The target is a cytidylate kinase-like family protein from Chloroflexota.

Target sequence: MSAVTVSRQVSSHGDELAALVAQRLGWRLVSRELINQAAREAGVPEVALAEMDELGLLNIRPSARGWRAYRMQVERILHNLADEGNVVIVGRGGQVVLRTRPDVLHVRVVAPLEMRLSWLQQERGLSREAAVAHLEASCRTRARYIRRSYHVDVNDPALYHLVINTGLLSFEQAANLIIQALREIGGL

Starting minibinder sequence: DKDYEKKVAVFTAYLEDIGGNEKVKEIVKEAQKKSKKAFIEYLKELRRNGFNPKFIDALIRYFER

Here is the predicted structure of the unmutated complex.
């Protein structure tokens, strides 16, 4: 029984790659939204919306206790998914929480900045300026979550078994490498 | 309006990262298709109908600043 965690740069097509891997293995795909939804349903306050502090939208400052309760629920969910196995888990710090589990493969998906901007512009119909604003906001949010929750740099390559560049590899090539790495750690 | 377009893009990015419900996704779609003035009027209508007043007030402030 094994699992894969996928961390990804904004607009690197990492979510699409995670879905392809899950499809080829016949594994469950668990997104960041599903993890957040389950944590909220466990009675934790809407702490995920407080991560929008840079926008000042909600002026919600969860207490240290409330934030810790949310994080503990996310961590419990991640461990339960890894215990069930046969799952691809996207985001929410799985690469840190599940780091001590030898049957879990940690992958980060990256791509060159200009490619990610071009893809974002094409896929969303955005001007370059709006695409840059979108990408910067999302990068900041993801980095802040990991640093605040786990005191690590999401870009630290030591967190991952693999760093995969979808600007240089096709989806098929990238999926093949991930699946082979799973075999090498005994997950298949 | 370039400033409005950037604010919509930033708003969209944050909601995608935190995973909004279907109503929040609808609000994002309205921001993307409406002018700034029309979108603020849309938000005021949601406010008058009692939809999540703290959230709507925060959105109005963000888009007006």
């Amino acid at each position: 029984m094994s699992a894969v965690t996928v961390s990804r740069q904004v607009s690197s097509h990492g979510d699409e790659l995670a879905a392809l891997v899950a499809q080829r293995l016949g594994w469950r795909l668990v997104s960041r939204e599903l993890i957040n939804q389950a944590a909220r349903e466990a009675g934790v306050p809407e702490v995920a919306l407080a991560e929008m502090d840079e926008l000042g939208l909600l002026n919600i400052r969860p207490s240290a206790r409330g934030w810790r309760a949310y994080r503990m629920q996310v961590e419990r969910i991640l461990h339960n998914l890894a215990d069930e196995g046969n799952v691809v888990i996207v985001g929410r710090g799985g690469q840190v929480v599940l780091r001590t589990r030898p049957d879990v493969l940690h992958v980060r998906v990256v791509a060159p900045l200009e490619m990610r901007l071009s893809w974002l512009q094409q896929e969303r119909g955005l001007s370059r300026e709006a695409a840059v604003a979108h990408l910067e906001a999302s990068c900041r949010t993801r980095a802040r979550y990991i640093r605040r929750s786990y005191h690590v740099d999401v870009n630290d390559p030591a967190l991952y078994h693999l760093v995969i560049n979808t600007g240089l590899l096709s989806f098929e090539q990238a999926a093949n490498l991930i699946i082979q790495a799973l075999r090498e750690i005994g997950g298949l | 309006d370039k400033d409005y377009e950037k604010k919509v893009a930033v708003f969209t990015a944050y909601l995608e990262d935190i995973g909004g419900n279907e109503k929040v996704k609808e609000i994002v779609k309205e921001a993307q298709k409406k002018s700034k003035k029309a979108f603020i009027e849309y938000l005021k209508e949601l406010r008058r109908n009692g939809f999540n007043p703290k959230f709507i007030d925060a959105l109005i402030r963000y888009f007006e600043r």

All the structures and binding outcomes here are predicted by computation, and none is measured.

What happens with V10→Q? The binder's V10, in helix 1, rests against the target's L55, A133 and A137.

Result: Computed binding goes down, and the starting design stays. Glutamine keeps the alanine contacts but loses L55, so a polar side chain may suit this greasy patch less well.

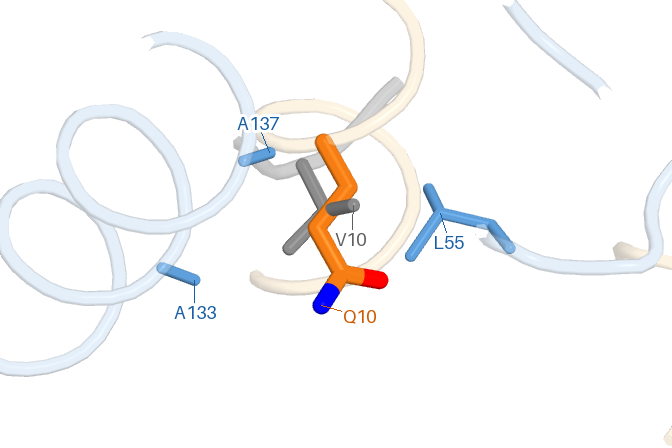
V10→Q beside target L55, A133 and A137, with the old side chain gray, the new one orange and target residues blue. Each close-up shows one of several predicted models, with close polar atoms joined by dashes; the text counts only contacts that most of the models share.

How does A9→G + V10→Q + Y14→F fare? In helix 1, A9 meets target A130 and H134, and V10 sits as before. Y14 touches target M52, E54, L55, A137 and T141 and hydrogen-bonds to E54.

Result: The combination is predicted to be advantageous, and all three swaps carry forward. F14 lies against the target loop at D53, L55, L57 and L58, a leucine-rich surface suited to a nonpolar ring. Q10 touches L55, G9 only skims the target, and binder T12 and the A13 backbone gain hydrogen bonds to target H134. Helix 1 seems to settle differently, though no single swap can take the credit.

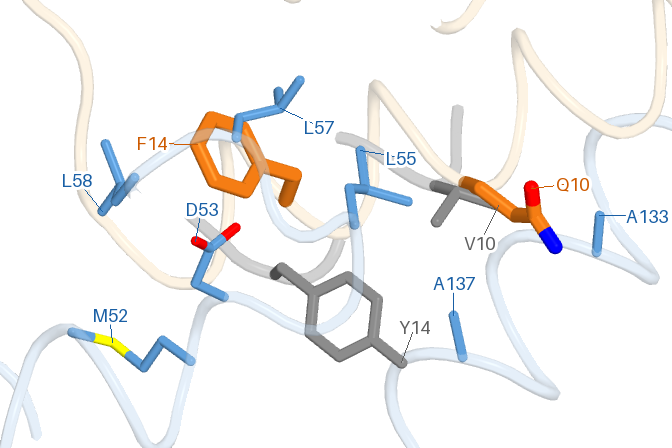
Y14→F and V10→Q with target M52, D53, L55, L57, L58, A133 and A137.

What about D17→G + Q32→H? Binder D17 forms a salt bridge with target R32 and touches M52. Binder Q32, in helix 2, hydrogen-bonds to the backbone of target R124 and G125 and leans on L126.

Result: The pair is computed to be very unfavorable, with no reliable placement of the binder. Glycine removes a charge and may loosen the helix, but histidine could share the blame.

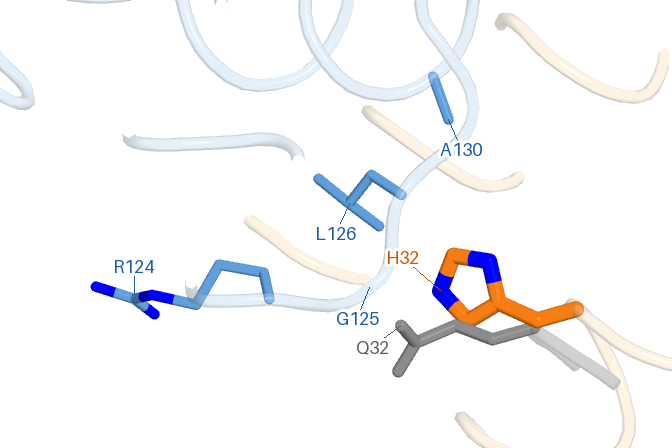
Q32→H near target R124, G125, L126 and A130.

What does G9→A do alone? The binder's G9 only brushes target A130, A133 and H134.

Result: Computed binding goes down sharply. Alanine presses on A130 and H134 and forms a backbone hydrogen bond to H134, but the binder shifts, and T12 and A13 lose their bonds to that histidine. Even a methyl group seems to obstruct the close approach that glycine allows.

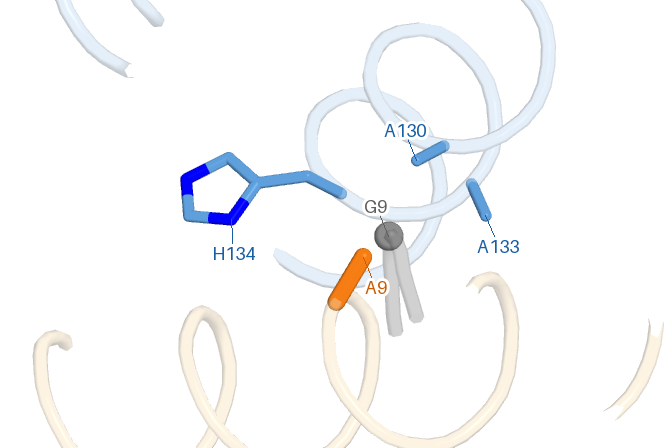
G9→A facing target A130, A133 and H134.

Where does F11→P + F14→Y + R65→P lead? Binder F11 in helix 1 and R65 at the chain's end graze target L55, while F14 lies on D53, L55, L57 and L58.

Result: This variant is predicted to be severely damaging, and its docking is uncertain. Proline within helix 1 is a likely culprit because it interrupts backbone hydrogen bonding, though the swaps are not separated.

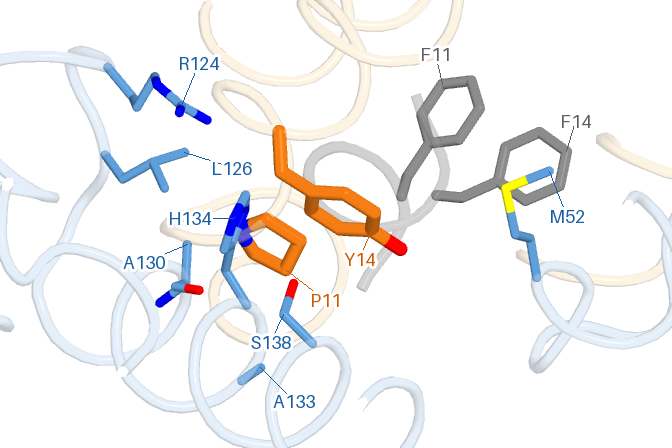
F14→Y and F11→P laid onto the earlier design's pose, with target residues including M52, R124, A130 and H134.

And G9→A + Q32→E? Binder G9 lies close to target A130, A133 and H134, and Q32 bonds to the backbone of target R124 and G125.

Result: Computed binding goes down steeply, leaving no dependable model of the complex. G9→A is costly by itself, so this says little about glutamate.

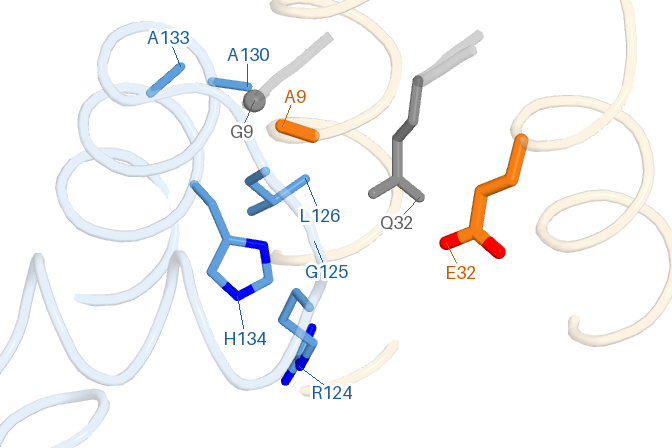
G9→A and Q32→E with target R124, G125, L126, A130, A133 and H134.

What follows from Y62→M? The binder's Y62, in helix 4, covers target L55 and L57.

Result: The swap is computed to be highly unfavorable, and the binder finds no clear position. Methionine is hydrophobic too, so the leucines probably need the broad, rigid face of a ring.

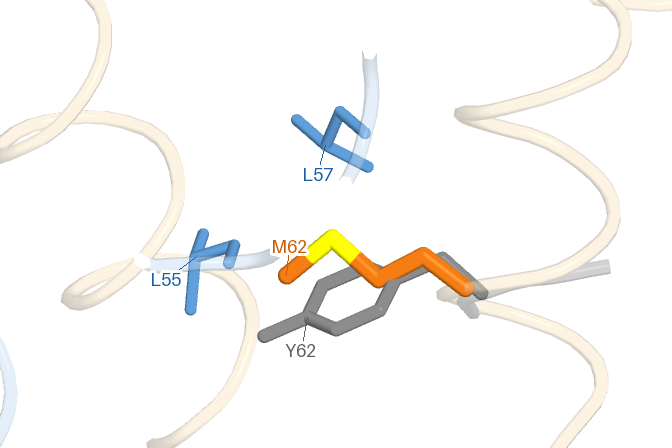
Y62→M next to target L55 and L57.

How about E5→T + F14→I + Y62→V? Binder E5, early in helix 1, hydrogen-bonds to target S127, while F14 and Y62 share the target's L55 and L57.

Result: The set is predicted to be very damaging, with no trustworthy arrangement. Two rings give way to smaller, branched side chains that may cover the leucines poorly, and the change at E5 could add to the cost.

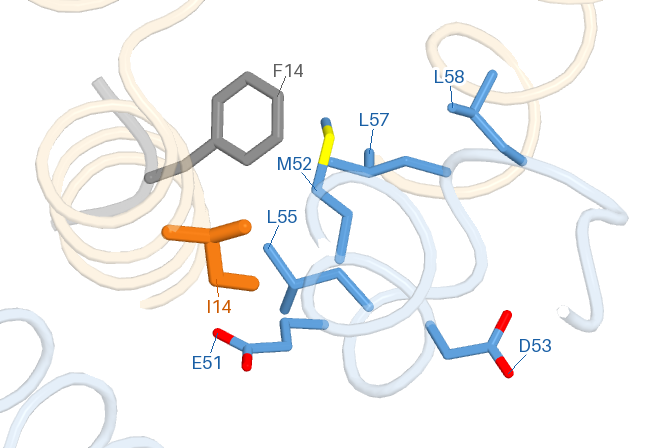
F14→I beside the target stretch including M52, D53, L55, L57 and L58.

What is the effect of K2→F + E5→I + E16→Q? In helix 1, K2 grazes target E129 and E5 bonds to S127. Binder E16 makes a salt bridge with target R124 and a hydrogen bond to H134.

Result: Computed binding goes down a long way, and the binding mode is unresolved. Isoleucine's side chain cannot hydrogen-bond, and glutamine lacks the charge to pair with arginine. Either loss could matter.

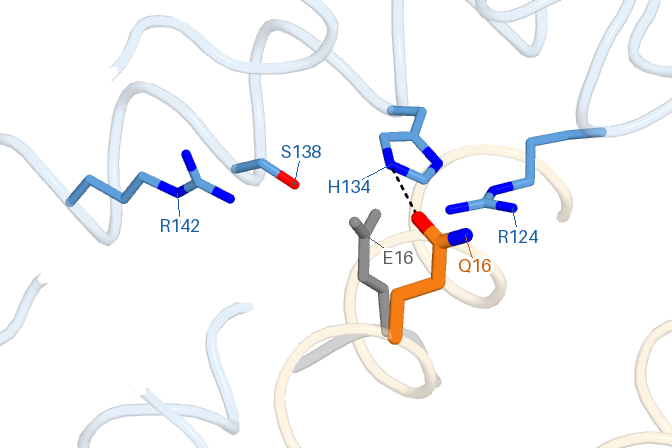
E16→Q among target R124, H134, S138 and R142.

How does the binder take V8→I + T12→I + D17→S? Along helix 1, V8 skims target L126, T12 hydrogen-bonds to H134, and D17 pairs with R32 and touches M52.

Result: Together they are computed to be strongly unfavorable, and no convincing complex forms. Losing both the hydroxyl of T12 and the charge of D17 is a plausible cause.

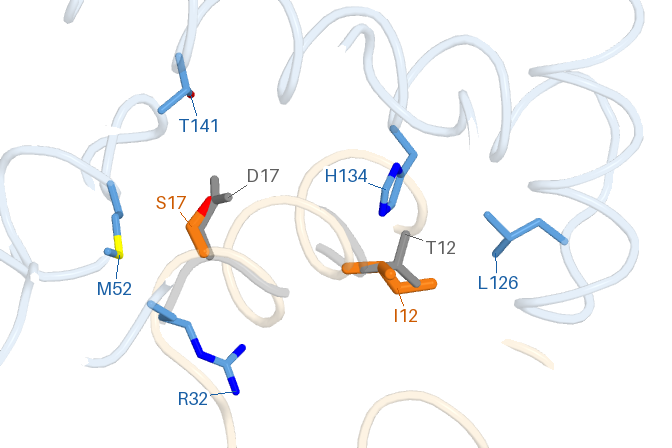
D17→S and T12→I with target R32, M52, L126, H134 and T141.

What comes of E5→A + E16→G + R65→L? Binder E5 bonds to target S127, E16 engages R124 and H134, and R65 lies at the edge of L55.

Result: This variant is predicted to be heavily damaging, with the binder's position in doubt. The same two glutamates are removed again, which suggests that at least one is important.

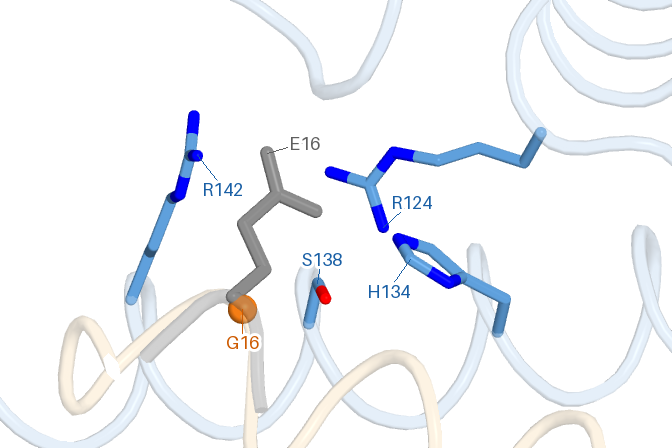
E16→G near target R124, H134, S138 and R142.

Does V28→A make a difference? The binder's V28, in helix 2, has no lasting contact with the target.

Result: Computed binding goes up, and A28 joins the best design so far. Alanine makes no steady contact either, and binder Q32 loses its bonds to the backbone of target R124 and G125. The contacts do not explain the gain, although alanine's preference for helices might.

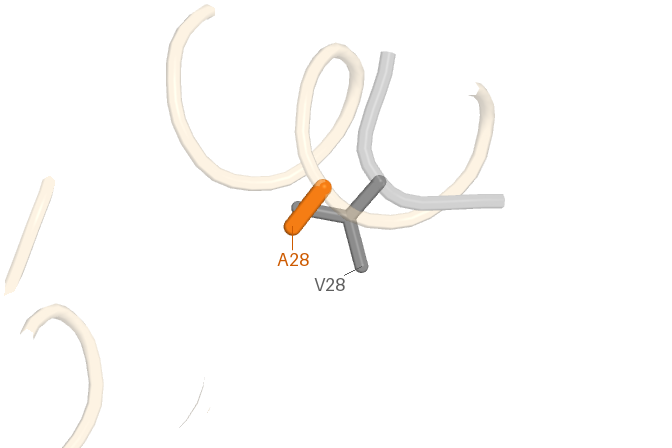
V28→A, with no target residue close enough to be drawn.

What does D17→Q + Q32→E bring? Binder D17 now holds target R32 through a backbone hydrogen bond, and binder Q32 rests on target L126.

Result: The pair is computed to be markedly unfavorable. Q17 hydrogen-bonds to target R32 and touches M52 and T141, E32 stays on L126, and binder A13 loses contact with target S138. Removing an acid near an arginine, or placing one against a leucine, may be responsible.

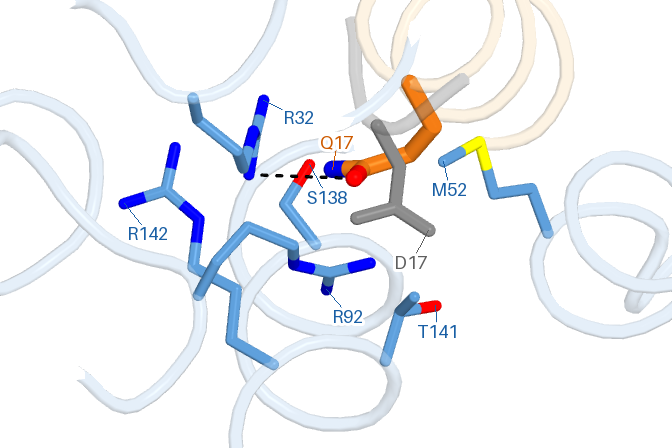
D17→Q with target R32, M52, R92, S138, T141 and R142.

What of G9→H + T12→Q + F14→N? Binder G9 skims target A130, A133 and H134, T12 bonds to H134, and F14 lies on D53, L55 and L57.

Result: Computed binding goes down drastically, and the docking cannot be trusted. Histidine probably crowds a spot where even alanine is costly, and asparagine offers the leucines little nonpolar surface.

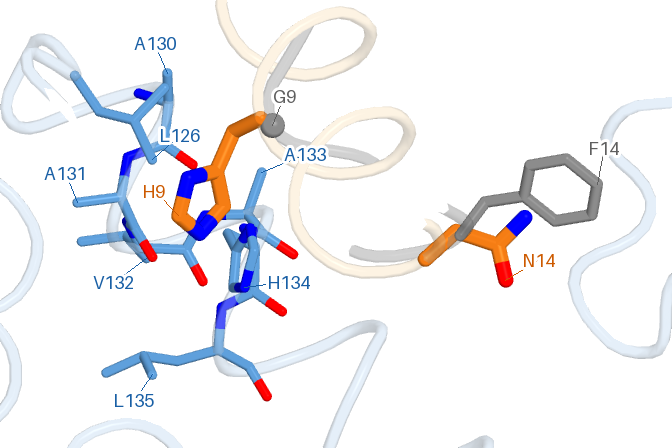
F14→N and G9→H laid onto the earlier design's pose, with target residues including L126, A130, A133 and H134.

How does Q32→A + L59→V turn out? Binder Q32 leans on target L126, and L59, in helix 4, meets target L57.

Result: The pair is predicted to be advantageous, and both swaps are kept. The smaller side chains only brush those leucines, while binder V8 gains a contact with target A130. Trimming may let helix 1 seat better, but the share of each swap is unknown.

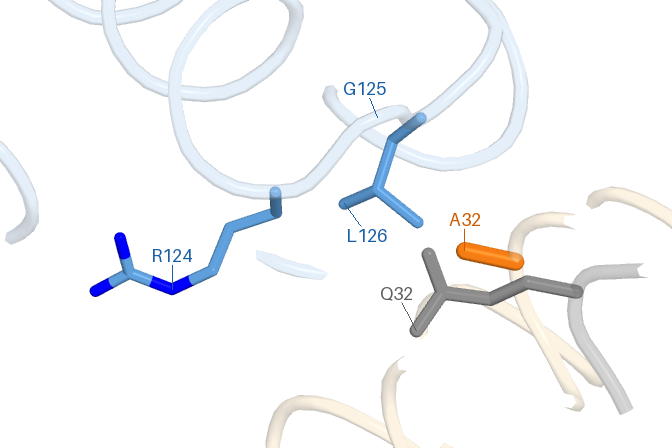
Q32→A beside target R124, G125 and L126.

What happens with F11→K + F14→H? Binder F11 now lies against target L57, and F14 against D53, L55, L57 and L58.

Result: This variant is computed to be deeply unfavorable, without a credible bound position. Charged and polar side chains are likely poor partners for the leucines.

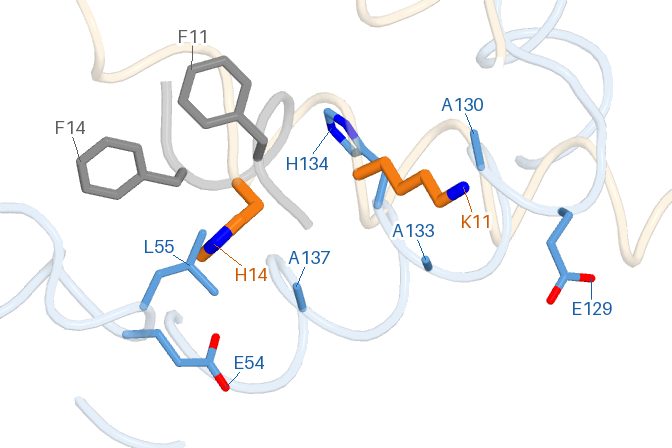
F14→H and F11→K laid onto the earlier design's pose, with target residues including E54, L55, A133 and H134.

And what does A13→L do? The binder's A13 sits against target H134 and hydrogen-bonds to it through the backbone.

Result: Computed binding goes down greatly. Leucine keeps those interactions and reaches target A137 and S138, while the backbone of binder G9 gains a bond to H134. The contacts alone do not explain the drop, though bulk here may strain a tight fit.

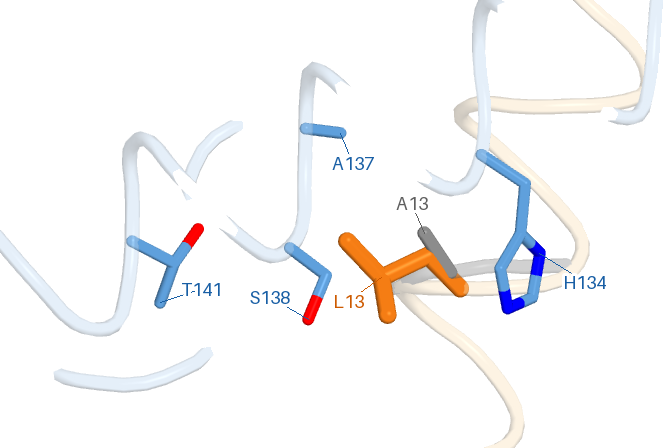
A13→L against target H134, A137, S138 and T141.

The best design overall carries A9→G + V10→Q + Y14→F + V28→A + Q32→A + L59→V. It is predicted to bind far better than the starting design, and its interface is modelled with confidence.

Final sequence: DKDYEKKVGQFTAFLEDIGGNEKVKEIAKEAAKKSKKAFIEYLKELRRNGFNPKFIDAVIRYFER

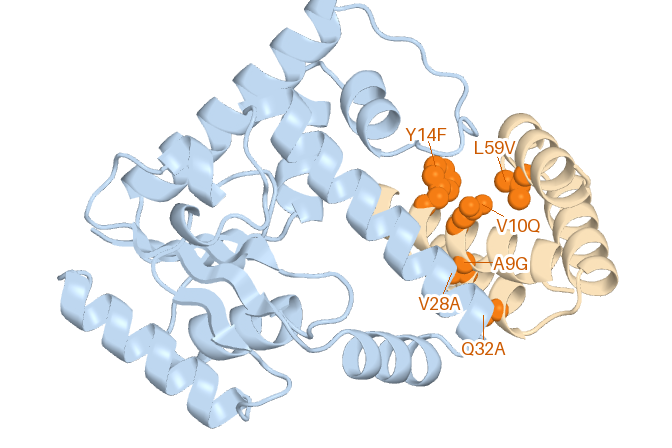
The final complex, with the target pale blue, the binder pale orange and the side chains that differ from the start as orange spheres.

For this target, the predictions favor aromatic cover for the loop holding L55, L57 and L58, supplied by binder F11, F14, F55 and Y62, with single-swap evidence for Y62. Where helix 1 passes target A130 and H134, they favor very small residues, G9 and A13, alongside a hydrogen-bonding T12.

They also favor keeping the binder's acids, with E5 at target S127, E16 at R124 and D17 near R32, although these are only ever changed in combination. Smaller side chains suit binder positions 28, 32 and 59, the last two tested as a pair. The changes they disfavor are added bulk at positions 9 and 13, loss of the ring at 62 and, less certainly, proline in helix 1 or polar replacements for F11 and F14.